Scientist: This site on TsaB, the tRNA threonylcarbamoyladenosine biosynthesis protein from Nevskiales, poses a mixed chemical problem. Its helices expose greasy side chains and bare glycine backbone, bordered by charged and polar groups, and a 72-residue minibinder has to suit both.

The target sequence is MKLLALDTATEACSVALSVDGRIEERFELAGRSHTERMMPMVQELMAGAGLAFSQLDGIACGVGPGSFAGVRIGVGFVKGLSLALDRPVAGVSSLPAMALRAIRGGAPQVLAAIDARMNEVYWGVYRAGADGLPQPLRDEMVCAPAGVPAVDSGDWVAVGTGWGAYPEALRVAAGVEPQLMVPDALPHAEDILRLALPVFAAGQAVSGDLLLPVYLRNKVALTLLEQAALRASR

The starting binder, our first baseline, is SLSIWGLLQQAKELILYLLEKGDLSPQELEDIGFEYVKENNDDDDDDEDEEEDIRIILFAAVNVHVEEKKNQ

Predicted structure:
């Protein structure tokens, strides 16, 4: 099975290609626009594998949470690939992707936090499943760092930019001292792809027109009345 | 009535048809939607986001088709 994955939800731009379980990734950290880098990075991976785009079975997409503009760029790009190729897609959250990377490094349990700005974090809590995949212990959420729910004692690994921005508030609210903190952890297209593999194997990938960003902050759900009130306040 | 996805499919097919006939030039292609969309920093208010999403979608779709034609 030949799958391509893309992630632009944060300051990184990454692409990954799986050919029968062998995965190769390109990962670039900030300095260039996601829109300038995505197609060249995809083309490099495809050429290195000797694959034509028509040989892809599907595309996986990081759907956030993360940067509003970054998520939309990646989702739009994957919708475009799906439109061109007539191939199904699978959306994957940033939070379990970061958790998976820690689990692959031996973490038994993970506290994932992405800096959501405005004194908030995107928060996910995971344990390593028997299959080596993250099992969520609660729903993903957005909240103030001081408002994250307490977790059970144990050996926790903390990942993500939320831990870099609010390390003391998250430690106090969660009620644990993480044994390791990786505040520069970002989602990787490799881990997006690894989380998407069982979705494709189960025949659960969807048409590209059904691919949606994860919007934990309720910005795009403003009612027509609220939008009208906002315009009138000018 | 067509869904937005159906309209995107028709737009892609028209662009590819015009390119094949030579009735659309590279400059005109940029005018239709090949142009890269600038990233918006923290702009939460706009119907313009849908137009930018459409441009990104068409950009990716047409580029993949062009790459496949090069490989034939």
């Amino acid at each position: 099975m030949k799958l391509l994955a893309l992630d632009t939800a944060t300051e990184a731009c990454s692409v990954a290609l799986s050919v029968d379980g062998r995965i190769e990734e390109r990962f670039e950290l900030a300095g260039r626009s996601h829109t300038e880098r995505m197609m060249p990075m995809v083309q490099e991976l495809m050429a290195g594998a000797g694959l034509a785009f028509s040989q892809l079975d599907g595309i996986a997409c990081g759907v956030g949470p993360g940067s509003f503009a970054g998520v939309r760029i990646g989702v739009g790009f994957v919708k475009g690939l799906s439109l061109a190729l007539d191939r199904p897609v699978a959306g994957v959250s940033s939070l379990p992707a970061m958790a998976l990377r820690a689990i692959r490094g031996g973490a038994p349990q993970v506290l994932a936090a992405i800096d959501a700005r405005m004194n908030e974090v995107y928060w996910g809590v995971y344990r390593a499943g028997a299959d080596g995949l993250p099992q969520p212990l609660r729903d993903e959420m957005v909240c103030a760092p001081a408002g994250v729910p307490a977790v059970d004692s144990g050996d926790w690994v903390a990942v993500g930019t939320g831990w870099g921005a609010y390390p003391e508030a998250l430690r106090v609210a969660a009620g644990v001292e993480p044994q390791l903190m990786v505040p520069d952890a970002l989602p990787h297209a490799e881990d997006i792809l690894r989380l998407a593999l069982p979705v494709f194997a189960a025949g659960q990938a969807v048409s590209g027109d059904l691919l949606l960003p994860v919007y934990l902050r309720n910005k795009v759900a403003l009612t027509l009345l609220e939008q009208a009130a906002l315009r009138a306040s000018r | 009535s067509l869904s937005i996805w159906g309209l995107l499919q028709q737009a892609k097919e028209l662009i590819l048809y015009l390119l094949e006939k030579g009735d659309l030039s590279p400059q005109e292609l940029e005018d239709i939607g090949f142009e890269y969309v600038k990233e918006n920093n923290d702009d939460d208010d706009d119907d313009e986001d849908e137009e930018e999403d459409i441009r990104i979608i068409l950009f990716a779709a047409v580029n993949v088709h062009v790459e496949e034609k090069k490989n034939q």

Colleague: Every structure and binding effect we discuss is inferred by computation rather than measured.

Scientist: Would the A60G/A61L/E68F candidate bind less well than the baseline?

Colleague: Yes, far less well, by prediction. In the baseline, binder Ala60 and Ala61 lie against target Gly80, while Glu68, on the same third helix, hydrogen-bonds to target Phe53 and Ser54. Glycine may loosen the helix, leucine may crowd the fit, and a phenyl ring cannot make those bonds. No reliable pose emerges to separate these possibilities.

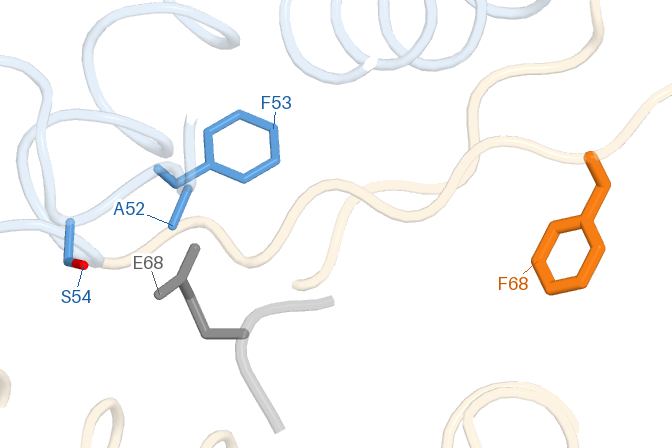
E68F laid onto the baseline pose, with the old side chain gray, the new one orange, and target Ala52, Phe53 and Ser54 blue. In every panel, a dashed line is a polar contact in that particular model; the text goes by what most predictions agree on, which may be fewer bonds.

Scientist: Does I57D/A60M/E67L reduce binding?

Colleague: Yes, predicted binding falls sharply. These third-helix positions originally meet target Gly76, Phe77, Gly80 and Gln43, among others. Burying a charge at 57, adding bulk at 60 or losing binder Glu67's hydrogen bond to Gln43 could each hurt, but the candidate cannot be placed with confidence.

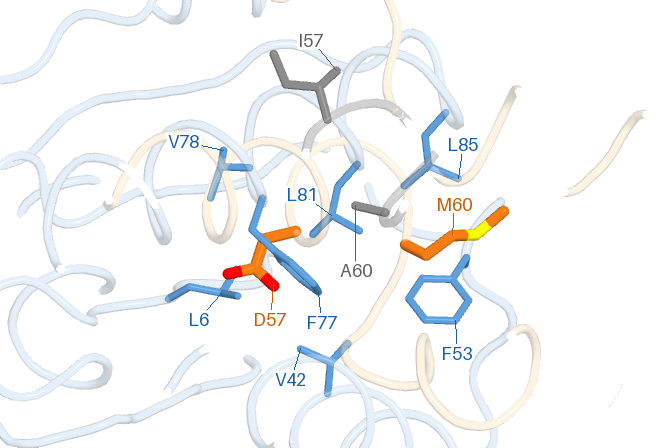
I57D/A60M laid onto the baseline pose, with target residues including Phe53, Phe77 and Leu81.

Scientist: Is D53Q a poorer binder than the baseline?

Colleague: Yes, it is predicted to be poorer. Binder Asp53, in the third helix, forms a salt bridge with target Arg72. Neutral glutamine hydrogen-bonds to target Thr223 instead, and binder Asp49 also loses part of its hold on Arg72. New contacts with target Leu224 and Leu225 apparently cannot repay the lost charge pairing.

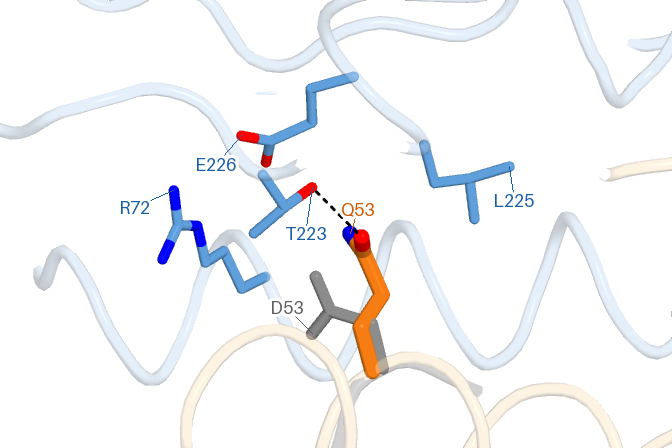
D53Q with target Arg72, Thr223, Leu225 and Glu226.

Scientist: How would binding shift if the binder took on E39D?

Colleague: It is expected to weaken greatly. Binder Glu39, in the second helix, hydrogen-bonds to target His34 and rests against Ser33 and Ile73. Aspartate keeps no lasting contact, and the pose shifts. Since the charge is unchanged, the shorter reach is the likely cause.

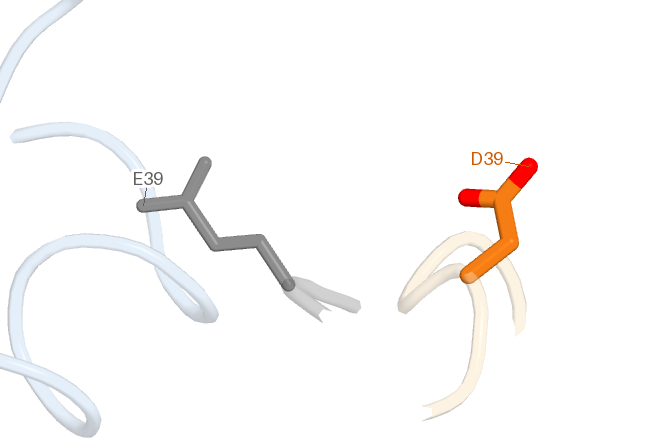
E39D, with the old binder laid onto the new pose.

Scientist: If the baseline acquires L24V/D43H/D47N, which way does binding move?

Colleague: Steeply downward, the predictions say. All are loop positions, and only 43 grazes the target, at Phe68 and afterward also Arg72. Elsewhere, binder Lys12 and Glu68 lose hydrogen bonds to target Leu83 and Ser54 respectively, while other contacts form. The harm may be indirect, and no single mutation can be blamed.

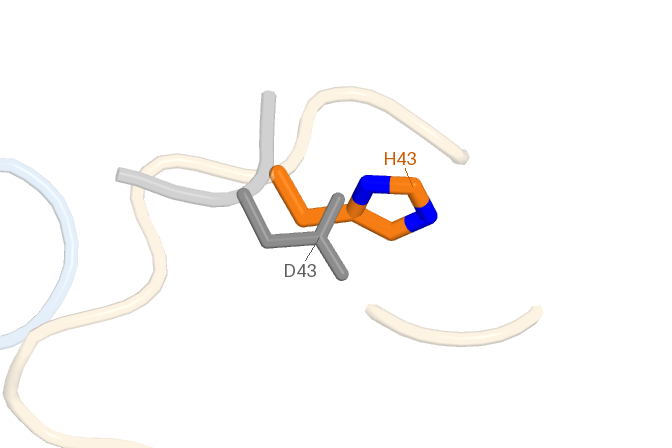
D43H, with no target residue close enough to draw.

Scientist: After E39D/E50I/F59L, how well does it bind?

Colleague: Far less well, as modelled, and without a dependable pose. In the baseline's third helix, Glu50 only brushes target Arg72, and Phe59 target Phe77. E39D is damaging alone and could account for the drop, leaving the other two mutations unjudged.

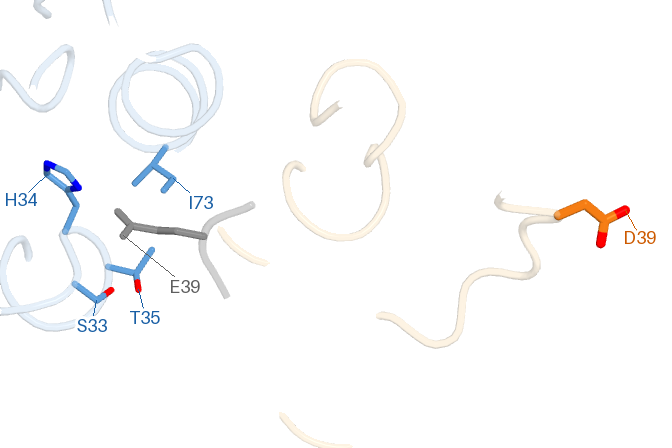
E39D laid onto the baseline pose, with target Ser33, His34, Thr35 and Ile73.

Scientist: Would D46L bind less well than the baseline, which is still the starting design?

Colleague: No, it is predicted to bind far better, and it becomes the baseline. Neither residue at this loop position has a steady target contact, but the pose shifts. Binder Leu8 and His65 now meet target Leu83 and Ala84 respectively, while binder Tyr36 and Glu39 give up contacts. Removing a charge from a very acidic loop might change how the binder settles, though the contacts alone don't explain the gain.

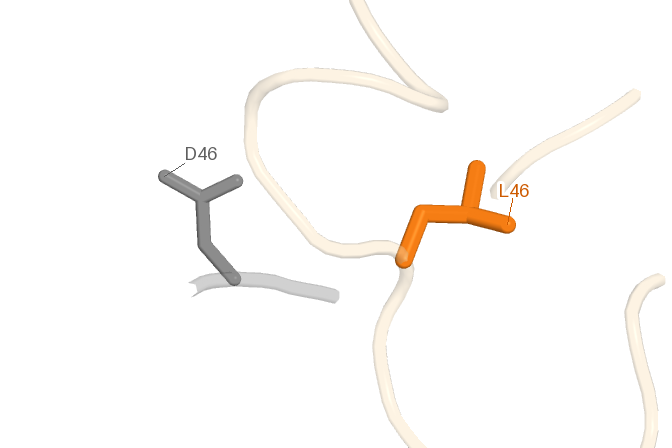
D46L, with the old binder laid onto the new pose.

Scientist: Does V64W reduce binding?

Colleague: Yes, it reduces computed binding. Binder Val64, in the third helix, nestles among target Phe53, Ala84 and Leu85. Tryptophan keeps Phe53 but trades the others for Met39, Val42 and Leu81, and binder Glu68 stops packing against Phe53. The ring is probably too bulky here.

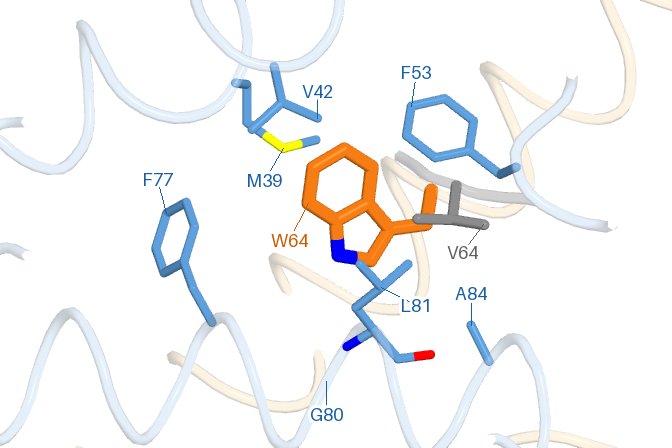
V64W with target residues including Met39, Val42, Phe53 and Leu81.

Scientist: Is E48P/N63H/E67A a poorer binder?

Colleague: No, it is predicted to be equivalent, and a tie leaves the baseline unchanged. Along the binder's third helix, position 48 stays off the target, 63 keeps touching target Met39, and 67 keeps touching target Phe53. Binder Glu67 already lacks its original hydrogen bond in this baseline, which may be why alanine suffices.

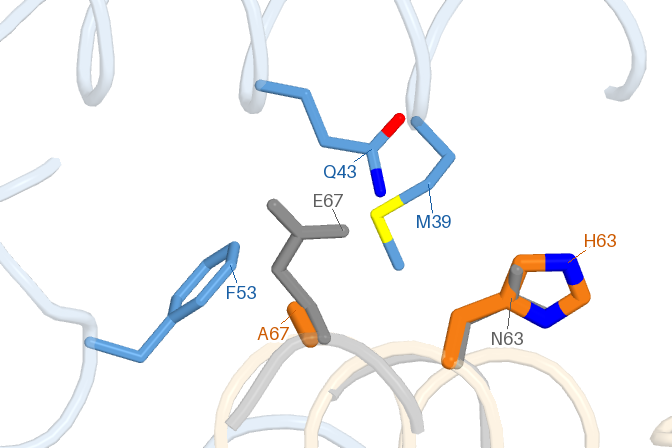
N63H/E67A with target Met39, Gln43 and Phe53.

Scientist: How would binding shift with G6E?

Colleague: It is not expected to shift. Glutamate generally suits a helix better than glycine, but neither engages the target from this first-helix position.

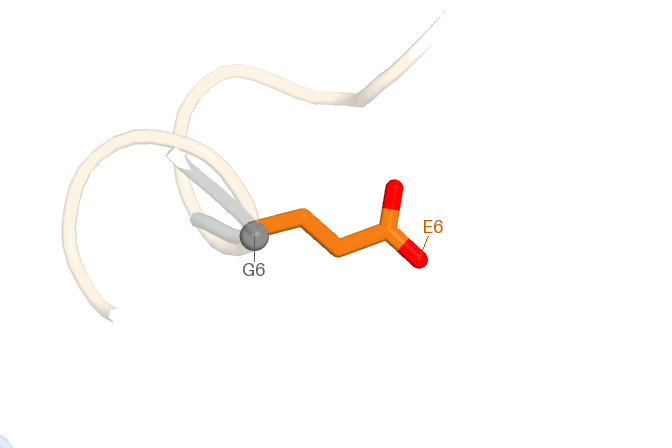
G6E, with no target residue close enough to draw.

Scientist: Suppose the baseline acquires E35R/N63H/H65L. Which way does binding move?

Colleague: Upward, by prediction, and all three are carried forward. Binder position 35, in the second helix, remains out of contact, and 63 still meets target Met39. Leu65 replaces histidine against target Ala84, plausibly a better partner for a methyl group. Binder Lys12 gains a hydrogen bond to that alanine's backbone, and binder Glu68 settles against target Ser54. The credit belongs to the set.

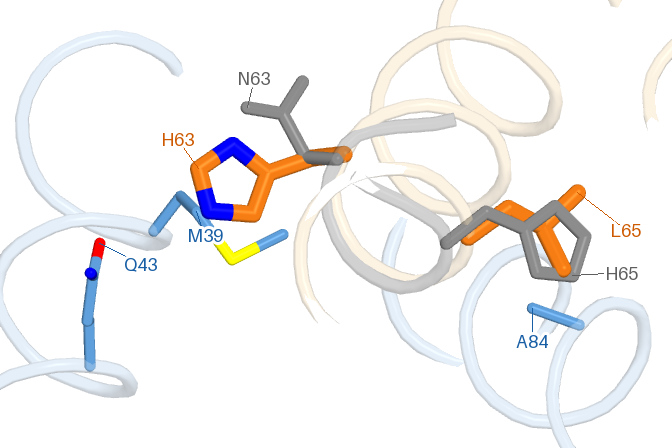
N63H/H65L with target Met39, Gln43 and Ala84.

Scientist: After D49L/H63N/E67V, how well does it bind?

Colleague: About as well as before, as computed. Early in the binder's third helix, Leu49 gives up aspartate's salt bridge to target Arg72 but keeps the backbone hydrogen bond and adds packing with target Phe68 and Gln227, perhaps an even trade. Binder positions 63 and 67 keep their partners.

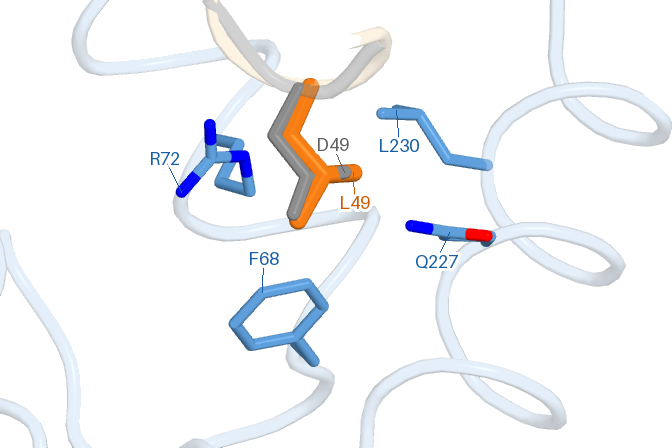
D49L with target Phe68, Arg72, Gln227 and Leu230, the old binder laid onto the new pose.

Scientist: Would N71I bind less well than the baseline?

Colleague: No, the prediction is about the same. Near the binder's C-terminus, asparagine skims target Ala52 and isoleucine sits more firmly against it. So peripheral a contact seems to add little.

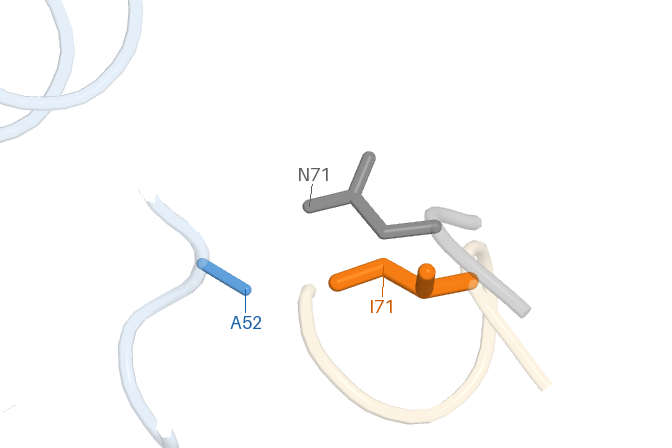
N71I with target Ala52.

Scientist: Does Y36H/D47N/D49L reduce binding?

Colleague: Yes, modelled binding drops greatly. Binder positions 36, in the second helix, and 47, in the loop, have no stable target contact before or after. Leu49 touches target Phe68 but loses Arg72 entirely, and new hydrogen bonds elsewhere don't rescue the candidate. Since D49L is tolerated in the earlier combination, its companions or their interplay may be responsible.

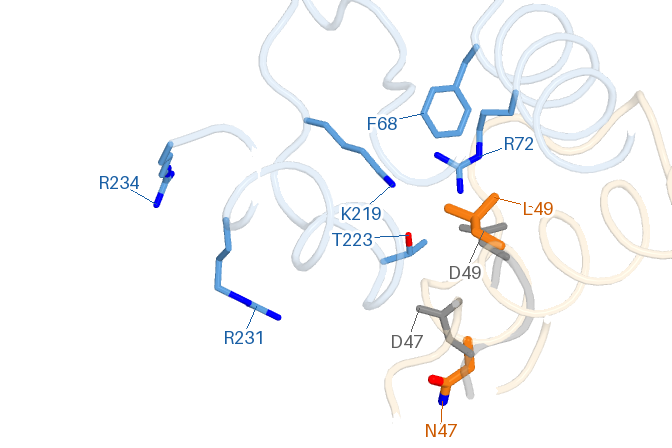
D47N/D49L with target residues including Phe68, Arg72 and Lys219.

Scientist: Is V64I a poorer binder?

Colleague: No, an equivalent one, by prediction. Isoleucine retains target Phe53, Ala84 and Leu85 and also reaches Met39 and Leu81. Unlike tryptophan, it seems small enough to preserve valine's fit, though its extra contacts bring no clear benefit.

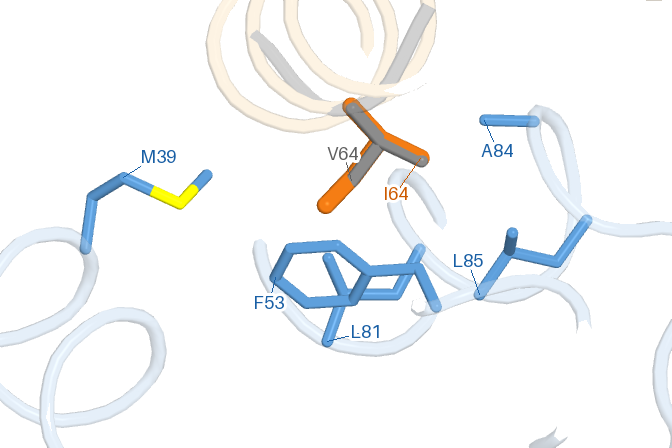
V64I with target Met39, Phe53, Leu81, Ala84 and Leu85.

Scientist: How would binding shift if the binder took on L8Y?

Colleague: It is expected to hold steady. Either side chain leans on target Leu83 from the first helix. Elsewhere, binder Asp47 gains a salt bridge to target Lys219 as binder Asp49 loses its bridge to target Arg72.

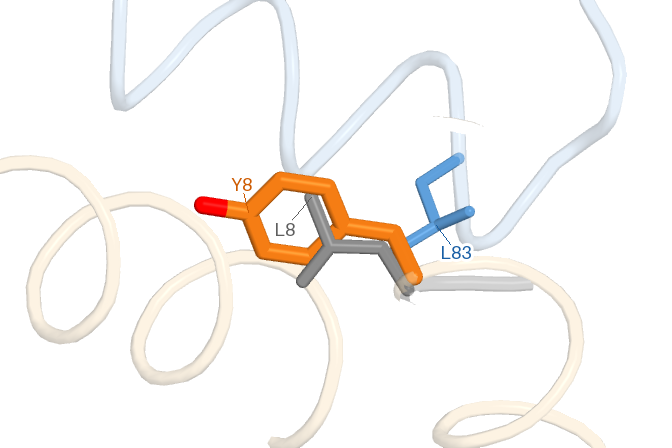
L8Y with target Leu83.

Scientist: If the baseline acquires D49L alone, which way does binding move?

Colleague: It stays flat in the prediction. Binder Leu49 leaves target Arg72 altogether and lies against target Lys79. Asp49's grip on the arginine therefore looks dispensable, and its loss alone is unlikely to explain the Y36H/D47N/D49L result.

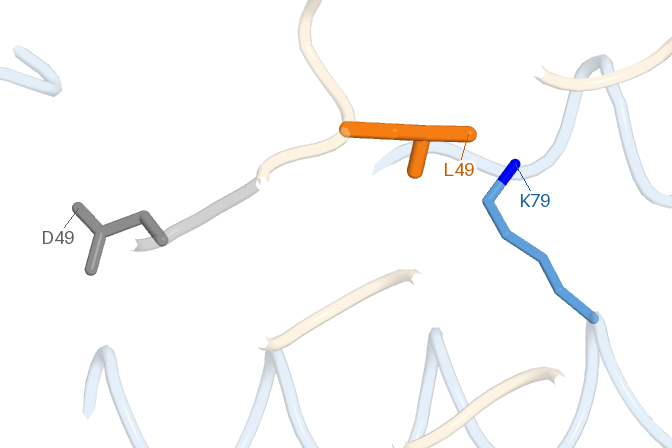
D49L with target Lys79, the old binder laid onto the new pose.

Scientist: After E50K, how well does it bind?

Colleague: Predicted binding is about as before. Both side chains at this third-helix position only graze target Arg72, probably too loosely for the charge reversal to matter.

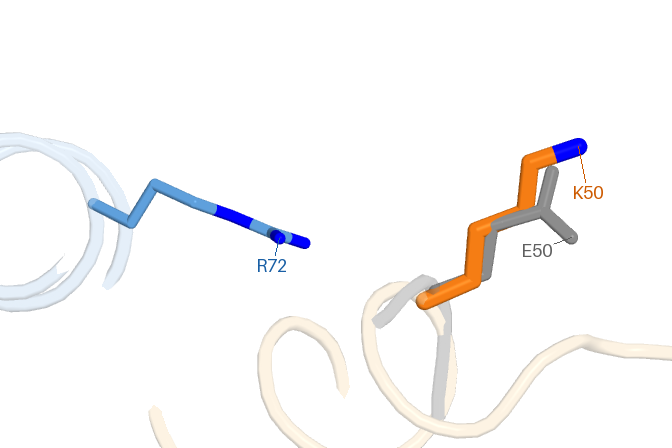
E50K with target Arg72.

Scientist: Which design comes out best overall?

Colleague: The one carrying E35R/D46L/N63H/H65L, which has a confidently modelled interface and is predicted to bind far better than the start.

Its sequence is SLSIWGLLQQAKELILYLLEKGDLSPQELEDIGFRYVKENNDDDDLDEDEEEDIRIILFAAVHVLVEEKKNQ

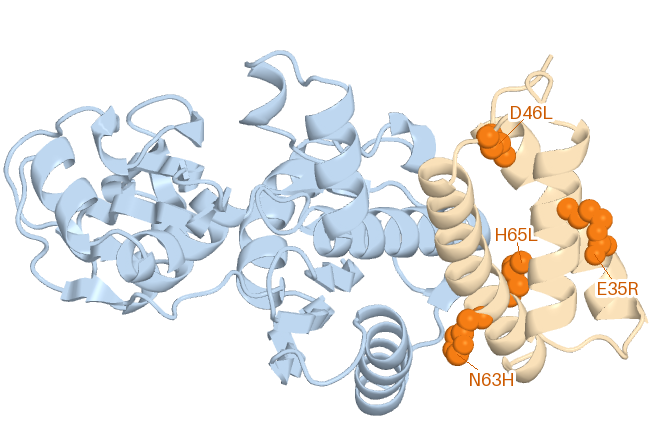
The final complex, with the target pale blue, the binder pale orange and the E35R/D46L/N63H/H65L side chains as orange spheres.

Scientist: So what does this target want from a binder?

Colleague: The predictions favor a helix whose nonpolar face is closely sized to the site. Binder Ile56, Ile57, Phe59, Ala60 and Ala61 cover the surface around target Gly76, Phe77 and Gly80. Alanines at 60 and 61 and a hydrophobic residue at 57 look safest, though that evidence comes from combined mutations. Binder position 64 suits valine or isoleucine against target Phe53, Ala84 and Leu85, with binder Leu65 alongside. From the first helix, Trp5, Leu8, Gln9 and Lys12 gather around target Leu83, and tyrosine also serves at 8.

Polar contacts frame that face. The predictions favor an acid at binder position 53 to pair with target Arg72, whereas the acids at 49 and 50 are replaceable. Binder Glu68 hydrogen-bonds to target Phe53 and Ser54, and binder Lys12 bonds to the target backbone at Leu83 and Ala84 and pairs with Asp86. Binder positions 63, 67 and 71 are more permissive.

The changes to avoid are tryptophan at 64, neutralizing Asp53 and, at least in the starting pose, shortening Glu39. The loop also deserves care despite its scant contact. Both candidates containing D47N fare far worse, although that mutation is never isolated, while leucine at 46 gives the largest predicted gain.